Mutating a minibinder against bacterial S23 ribosomal protein

The target is the bacterial S23 ribosomal protein.

Target sequence: MTEVNLGINSFRDLKVWQNGLIIAHEIYLLTKKLPREEVFGLSSQMRRAAVSVPSNIAEGRSRGSRKDFSQFLHIAIGSLSELETQLLLLEMIYPEIKVGDIMKMINEEQKMLAGLLRSMKNPVSPKTQIPASP

Starting binder sequence: SKDELYDAKERQEDLKFLGALTGIAAFAVKNGDSPEEQLVAAQIAANVIDHIIEDEKNPERKAFLYQVARDFKKYFEERGVKPELKSLQ

Predicted starting complex, target first:
Amino acid sequence: MTEVNLGINSFRDLKVWQNGLIIAHEIYLLTKKLPREEVFGLSSQMRRAAVSVPSNIAEGRSRGSRKDFSQFLHIAIGSLSELETQLLLLEMIYPEIKVGDIMKMINEEQKMLAGLLRSMKNPVSPKTQIPASP
Amino acid sequence: SKDELYDAKERQEDLKFLGALTGIAAFAVKNGDSPEEQLVAAQIAANVIDHIIEDEKNPERKAFLYQVARDFKKYFEERGVKPELKSLQ
């Protein structure tokens, strides 16, 4: 097949991946503000969780099936929830570090991934949702 | 100041993160996406690397980040994708 469909699904996949990279970049910059004691603790843990988001989106897309893609998107969402918890902890320990903007970015990415997951559940008719059951 | 210390373990953490950025951008190449999508993916990651370098004040860390940027550029150029890296201009 020589025709590449750059339609809505293709751009959505790329957009959630792009936003994941932006989140990872912001987490890298944020964690540089933490004391050196956190380099092997909270900084390392947050950076790992952050790169896991776009990494799982890319891995899922490369697998070529909707089931595999959905599984990896769930993992990415889990990583966003981990980041959310880590940011709340960071705010409690280091209250002068502002987390509001990155928290908002994480929430928007969660919404986009949830929407992408719903679109993969056979979007023929919303009124006749068929439970995904292997 | 702790900002001036850049040891081997910190280099390994940076390498893990920046290597992951390169690999994540490479998914477009691995998927056989269009040349435009491949360039967009590589360029977004290149912009992140550029911003990290621009923000870095520690000279030893900055030198390492320039090496990462060169390796990133080489990886994509060998595959026909030519992102722009302002840090290397």
């Amino acid at each position: 097949m020589t025709e590449v469909n750059l339609g809505i699904n293709s751009f959505r996949d790329l957009k959630v991946w792009q936003n994941g990279l932006i989140i990872a970049h912001e987490i890298y910059l944020l964690t540089k503000k933490l004391p050196r004691e956190e380099v092997f603790g909270l900084s390392s843990q947050m950076r790992r969780a952050a790169v896991s988001v776009p990494s799982n989106i890319a891995e899922g897309r490369s697998r070529g099936s909707r089931k595999d893609f959905s599984q990896f998107l769930h993992i990415a969402i889990g990583s966003l929830s981990e980041l959310e918890t880590q940011l709340l902890l960071l705010e409690m320990i280091y209250p002068e570090i502002k987390v509001g903007d990155i928290m908002k970015m994480i929430n928007e990415e969660q919404k986009m991934l949830a929407g992408l997951l719903r679109s993969m559940k056979n979007p023929v008719s919303p009124k006749t949702q068929i439970p995904a059951s292997p | 100041s702790k900002d001036e210390l850049y040891d081997a373990k910190e280099r390994q953490e940076d390498l893990k993160f920046l290597g992951a950025l390169t690999g994540i951008a490479a998914f477009a190449v691995k998927n056989g996406d269009s040349p435009e999508e491949q360039l967009v993916a590589a360029q977004i990651a290149a912009n992140v690397i550029d911003h990290i370098i621009e923000d870095e004040k520690n000279p030893e860390r900055k030198a390492f980040l320039y090496q990462v940027a060169r390796d990133f550029k080489k990886y994509f150029e060998e595959r026909g994708v030519k992102p722009e890296l302002k840090s290397l201009q």

Every structure and binding outcome here is a computational prediction, and none comes from an experiment.

Round 1 makes F27V and I52Y in the starting binder, and the variant scores level with this parent sequence, which is kept. Binder F27 rests against target W17, A58 and R61, where the shorter valine has no lasting contact. Binder position 52 keeps target Y28 but loses H25. The binder also shifts, bringing its L5 and Y6 against target R36, E37 and F40, which may offset the losses.

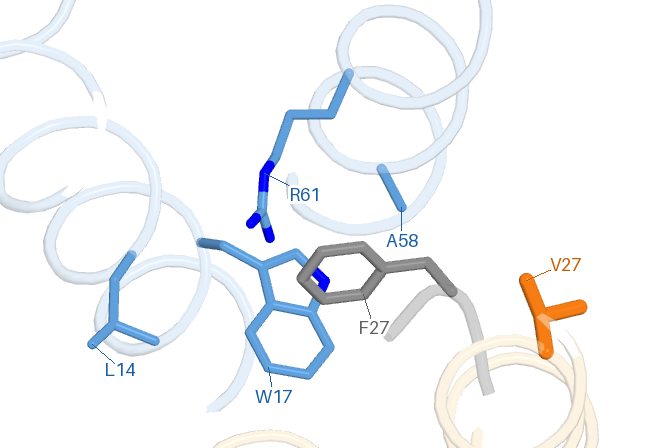
Binder F27V near target W17, A58 and R61, with the old side chain gray, the new one orange and target residues blue. Here and below, any dashes link polar atoms that lie close in one sampled model; the text counts only contacts that most of the models share.

Round 2 tries L5K and A25E, and the variant is predicted to bind far more weakly, with no reliable placement on the target. Binder L5 only grazes target R36, while binder A25 sits against target W17. Crowding a carboxylate against that ring is a likely cost, though the lysine may contribute.

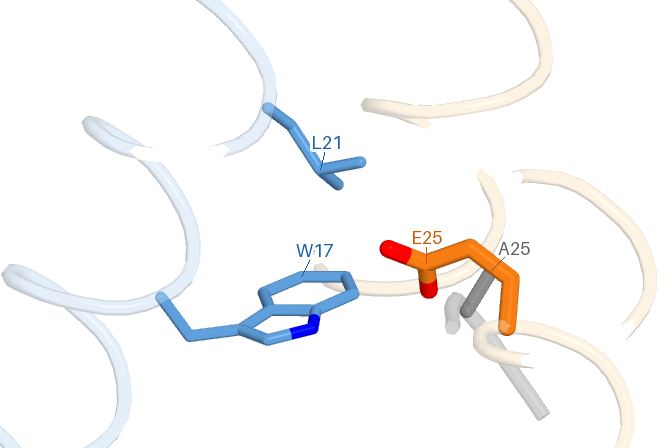
Binder A25E, overlaid on the parent pose, near target W17 and L21.

In round 3, K2N with L5V scores below the parent sequence. Both original residues lie early in the binder's first helix and only brush target R36. The variant's placement is uncertain, and such faint contacts do not explain the decline.

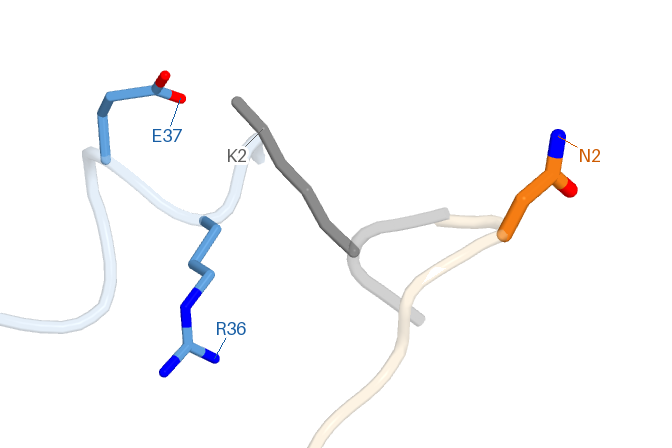
Binder K2N, overlaid on the parent pose, near target R36 and E37.

Round 4 makes H51N alone, giving what is expected to be a weaker binder. H51, in the binder's second helix, lies against target H25. The variant has no dependable pose, but the smaller amide plausibly fails to replace the packing of a histidine ring.

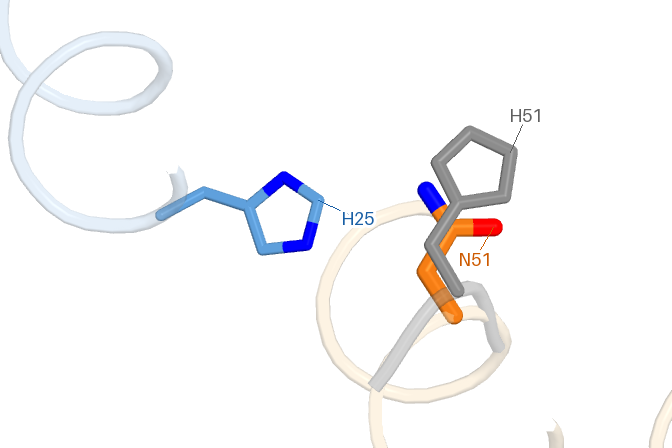
Binder H51N beside target H25.

Round 5 combines A41E, V48A and R61I and scores far below the parent sequence. Binder A41 touches target W17, binder V48 meets target H25, and binder R61, in the third helix, hydrogen-bonds to target Y28. With no clear binding mode for the variant, charge beside the tryptophan, reduced packing and a missing hydrogen bond are all possible causes.

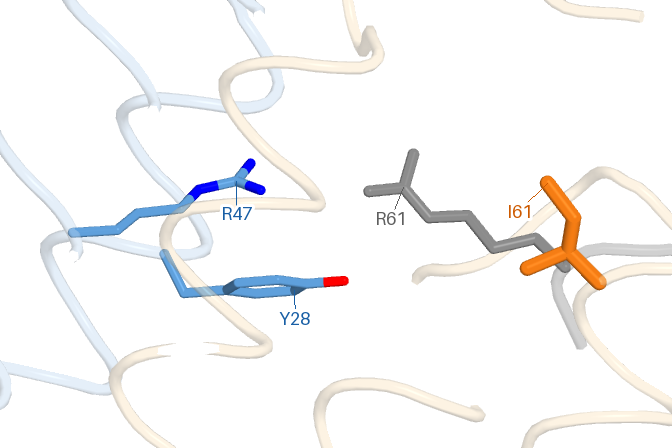
Binder R61I, overlaid on the parent pose, near target Y28 and R47.

With L21R in round 6, the binder is predicted to bind much more weakly and has no settled position. Binder L21 makes only glancing contact with the target's own L21, but its surroundings are largely nonpolar and probably accommodate a long, charged arginine poorly.

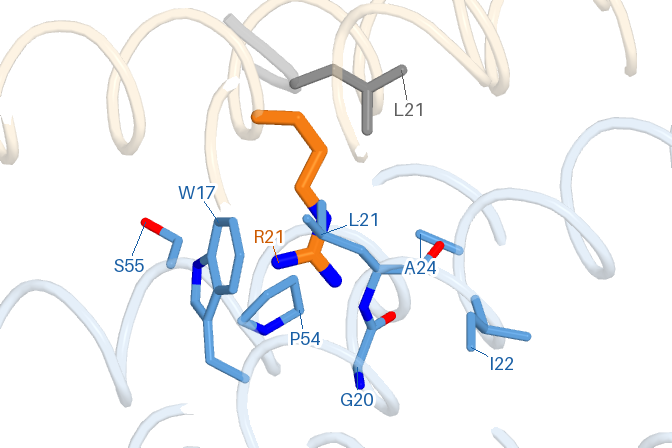
Binder L21R, overlaid on the parent pose, among target W17, L21, A24 and P54.

Round 7 pairs E10D with I24F, and a much weaker binder is expected. In the parent sequence, E10 forms a salt bridge with target R36, and I24 nestles among target W17, L21, P54 and S55. Aspartate may fall short of its partner, or phenylalanine may overfill the hollow; the variant's pose is too uncertain to tell.

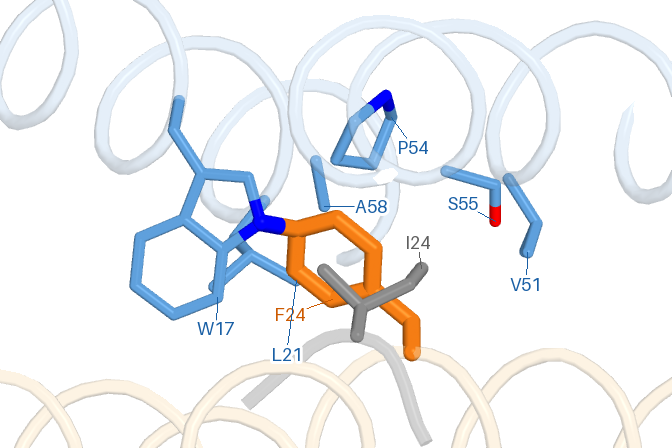
Binder I24F among target W17, L21, P54 and S55.

Round 8 tests I24D alone, which scores far below the parent sequence and yields no trustworthy pose. Aspartate would bring charge into the mostly nonpolar hollow beside target W17 and L21. Together with round 7, this suggests that the site needs both hydrophobicity and a shape like isoleucine's.

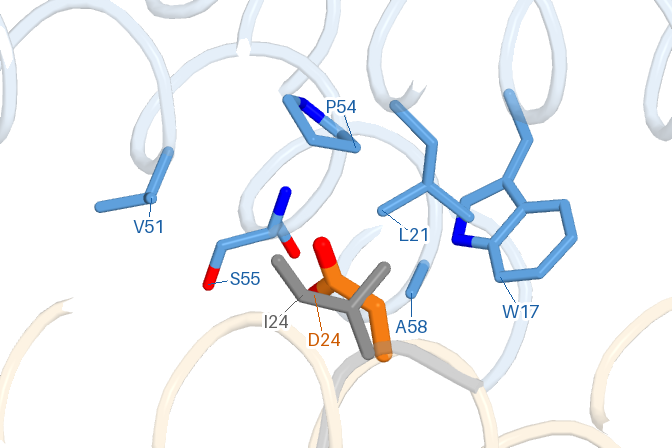
Binder I24D, overlaid on the parent pose, among target W17, L21, P54 and S55.

Round 9 introduces A20N and E56M, and predicted binding is far weaker, so the starting design remains the parent sequence. Binder A20 fits against target V51, and binder E56, in a loop, pairs with target K32. The variant cannot be placed reliably, but asparagine may crowd the valine, and methionine cannot form the salt bridge.

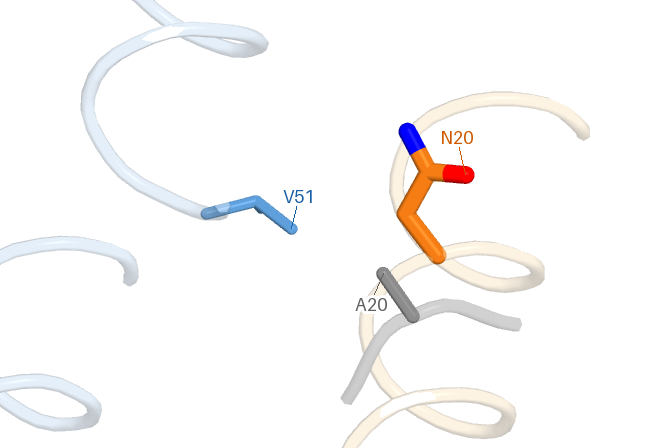
Binder A20N beside target V51.

Round 10 brings F17L, F27I and N47K, and the variant is predicted to bind more tightly, becoming the parent sequence. Binder F17 touches target A24, Y28 and V51, whereas leucine keeps only Y28. Binder I27 gives up the phenylalanine's contacts, while K47 reaches target H25, which the asparagine does not steadily touch. The pose shifts, engaging binder L5 and Y6 but separating binder A20 from target V51 and binder I24 from target S55. Binder D14 also loses its hydrogen bond to target Y28. No single mutation can take the credit.

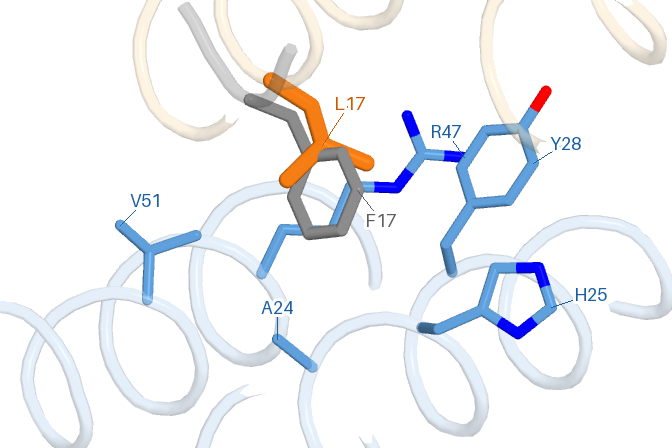
Binder F17L near target A24, Y28 and V51.

In round 11, V40F scores far above the parent sequence and is carried forward. Valine at this second-helix position reaches only target Q18, but phenylalanine spreads across target Q18, L21 and I22. Binder A20 and I24 also recover their lost contacts. Covering more nonpolar surface with the broad ring probably explains the gain.

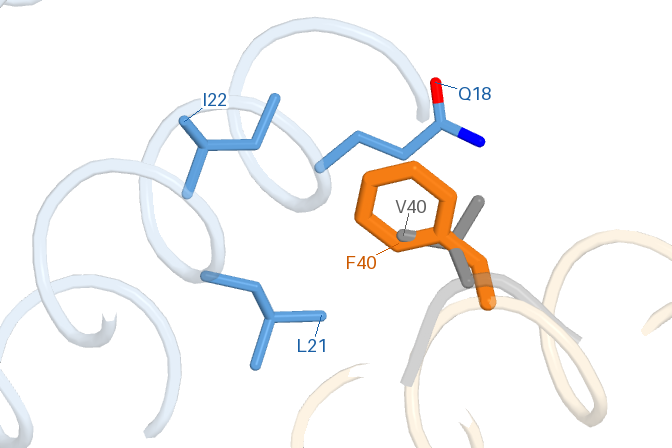
Binder V40F beside target Q18, L21 and I22.

Round 12 applies K9E, F40L and K47E, and the result is expected to be a far weaker binder, with no well-defined pose. In the parent sequence, K9 lies against target V39 and F40, and K47 against target H25. Leucine at binder position 40 may cover target L21 and I22 less fully, but either charge reversal could also matter.

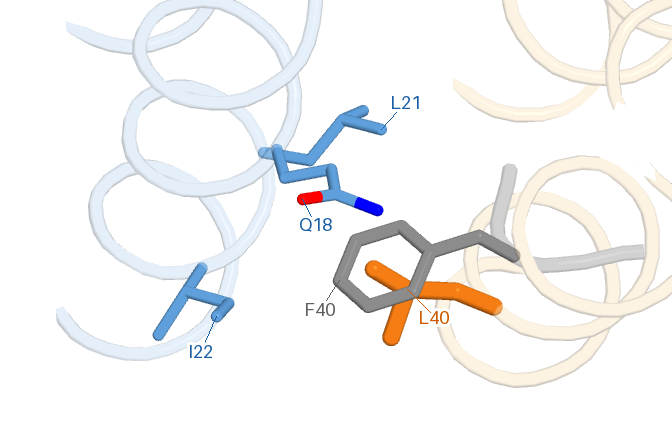
Binder F40L beside target Q18, L21 and I22.

Round 13 combines I24M, A28D and F40L, which score far below the parent sequence. Binder I24 and A28 both touch target W17, so the mutations would put a more flexible chain and a charge beside it, while also removing the binder's F40 ring. The pose is unresolved, and these effects cannot be separated.

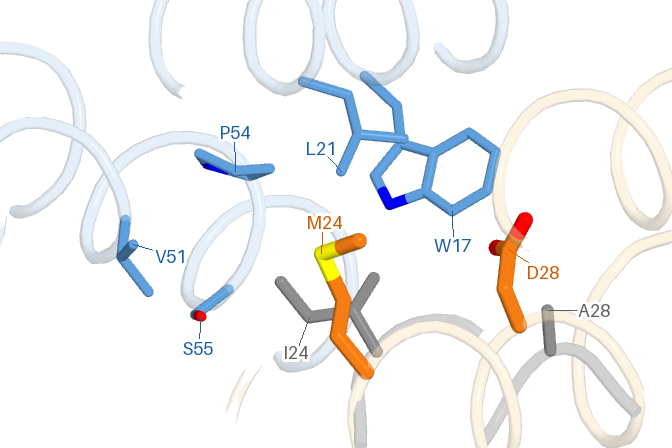
Binder I24M and A28D, overlaid on the parent pose, near target W17, L21, P54 and S55.

D7E, in round 14, leaves predicted binding about unchanged and is not kept. Binder D7 forms a salt bridge with target R36, which the longer glutamate only skims. That bridge appears to contribute little.

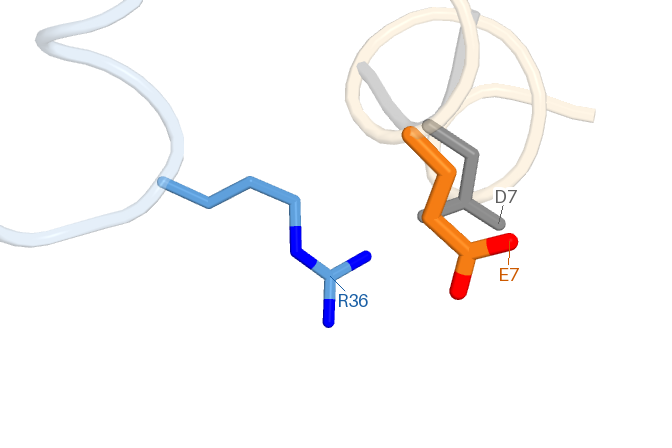
Binder D7E beside target R36.

Round 15 isolates K47E, and the variant is predicted to bind more weakly. Lysine lies along target H25, whereas glutamate hardly reaches it, and the salt bridge from binder E10 to target R36 also disappears. Lysine's longer hydrocarbon stem may suit this spot better. The decline is smaller than in round 12, suggesting that the other mutations there add to the cost.

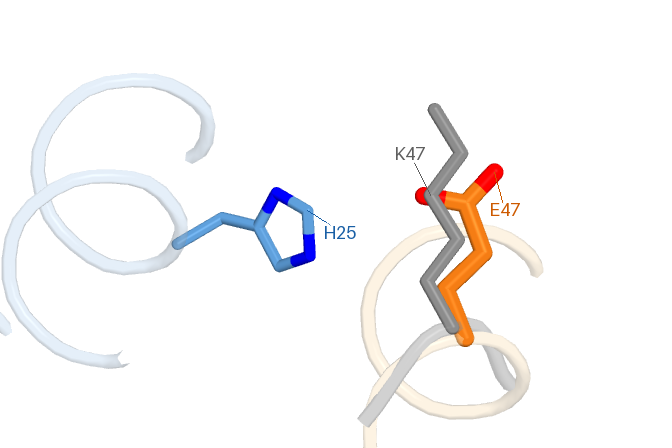
Binder K47E beside target H25.

Round 16 makes E13P and D14V, giving a variant expected to be a much weaker binder. Binder E13 touches target V39 and hydrogen-bonds to S44, while binder D14 forms salt bridges with target K32 and R47. No credible pose emerges. Neither new side chain can make those polar interactions, and proline may also disrupt the first helix.

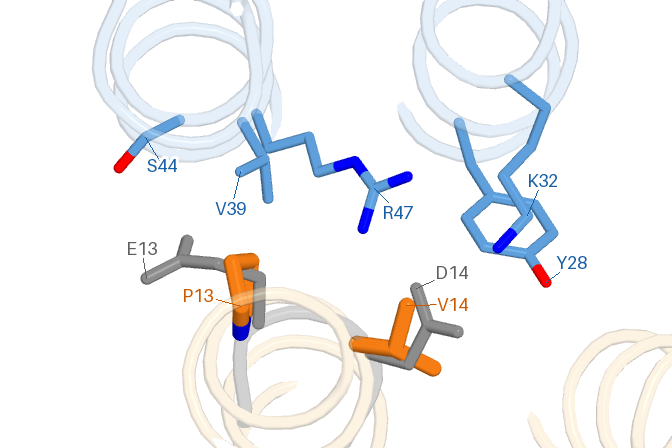
Binder E13P and D14V, overlaid on the parent pose, near target K32, V39, S44 and R47.

In round 17, Y6R, D33Q and F40Y together score far below the parent sequence. Binder position 6 keeps target R36 and E37 and gains a salt bridge to the latter, but loses target F40. Binder position 33 trades a faint contact with target R61 for one with W17, and binder I44 loses target H25. Binder Y40 retains the phenylalanine's partners, though its hydroxyl may be costly to bury. These modest contact changes do not clearly explain so large a drop.

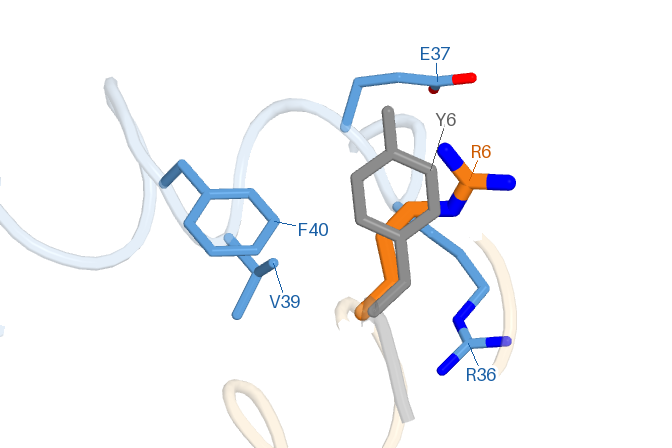
Binder Y6R near target R36, E37, V39 and F40.

Round 18 pairs K9M with D14E, and the variant is predicted to bind more tightly, so both are kept. Methionine touches target V39 and F40 as lysine does, but brings no charge to that nonpolar patch. Binder E14 keeps the aspartate's salt bridge to target K32, gives up R47, and gains packing and a hydrogen bond with target Y28. Binder E10 switches from target R36 to R47, binder D7 loses its bridge, and binder R11 comes near the like-charged target K32. Either mutation could drive the net gain.

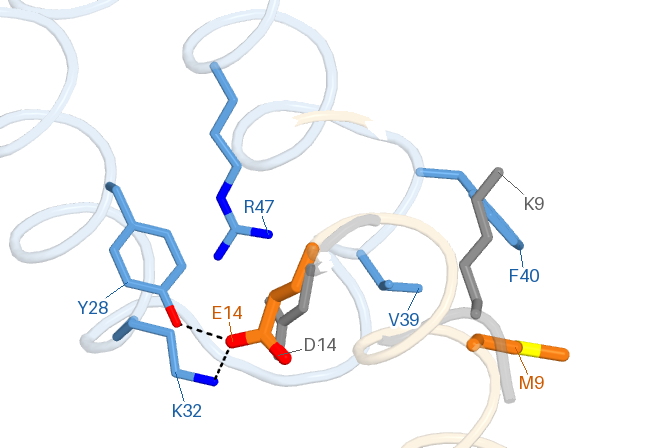
Binder D14E and K9M near target Y28, K32, V39, F40 and R47.

The round 18 design is the best overall, carrying K9M, D14E, F17L, F27I, V40F and N47K. It is predicted to bind far more tightly than the starting binder, with a confidently modelled interface.

Final sequence: SKDELYDAMERQEELKLLGALTGIAAIAVKNGDSPEEQLFAAQIAAKVIDHIIEDEKNPERKAFLYQVARDFKKYFEERGVKPELKSLQ

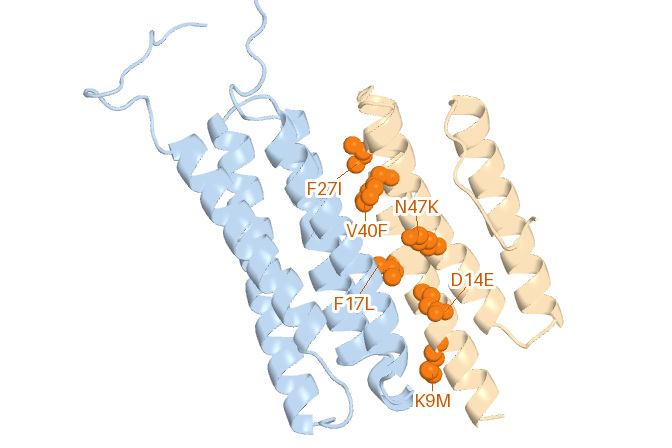
The final complex, with the target pale blue, the binder pale orange and side chains that differ from the start as orange spheres.

The predictions favor a binder whose first two helices cover the nonpolar surface formed by target W17, L21, I22, V51 and P54. The clearest preferences are phenylalanine at binder position 40 and isoleucine at 24, with leucine preferred over arginine at 21. Small alanines at binder positions 20, 25, 28 and 41 also appear suitable, although they are only tested alongside other mutations. Near target H25 and Y28, the predictions favor binder K47 over glutamate and H51 over asparagine, and accept leucine at 17.

Toward the other end of the interface, the favored design sets binder M9 against target V39 and F40, and presents binder E10, E13, E14 and D55 to target Y28, K32, S44 and R47. Binder F27 and the salt bridge from binder D7 seem dispensable. The predictions argue against charge at binder positions 21 and 24 and, less directly, against enlarging those alanines into polar residues, replacing binder F40 with leucine or tyrosine, and putting proline in the first helix.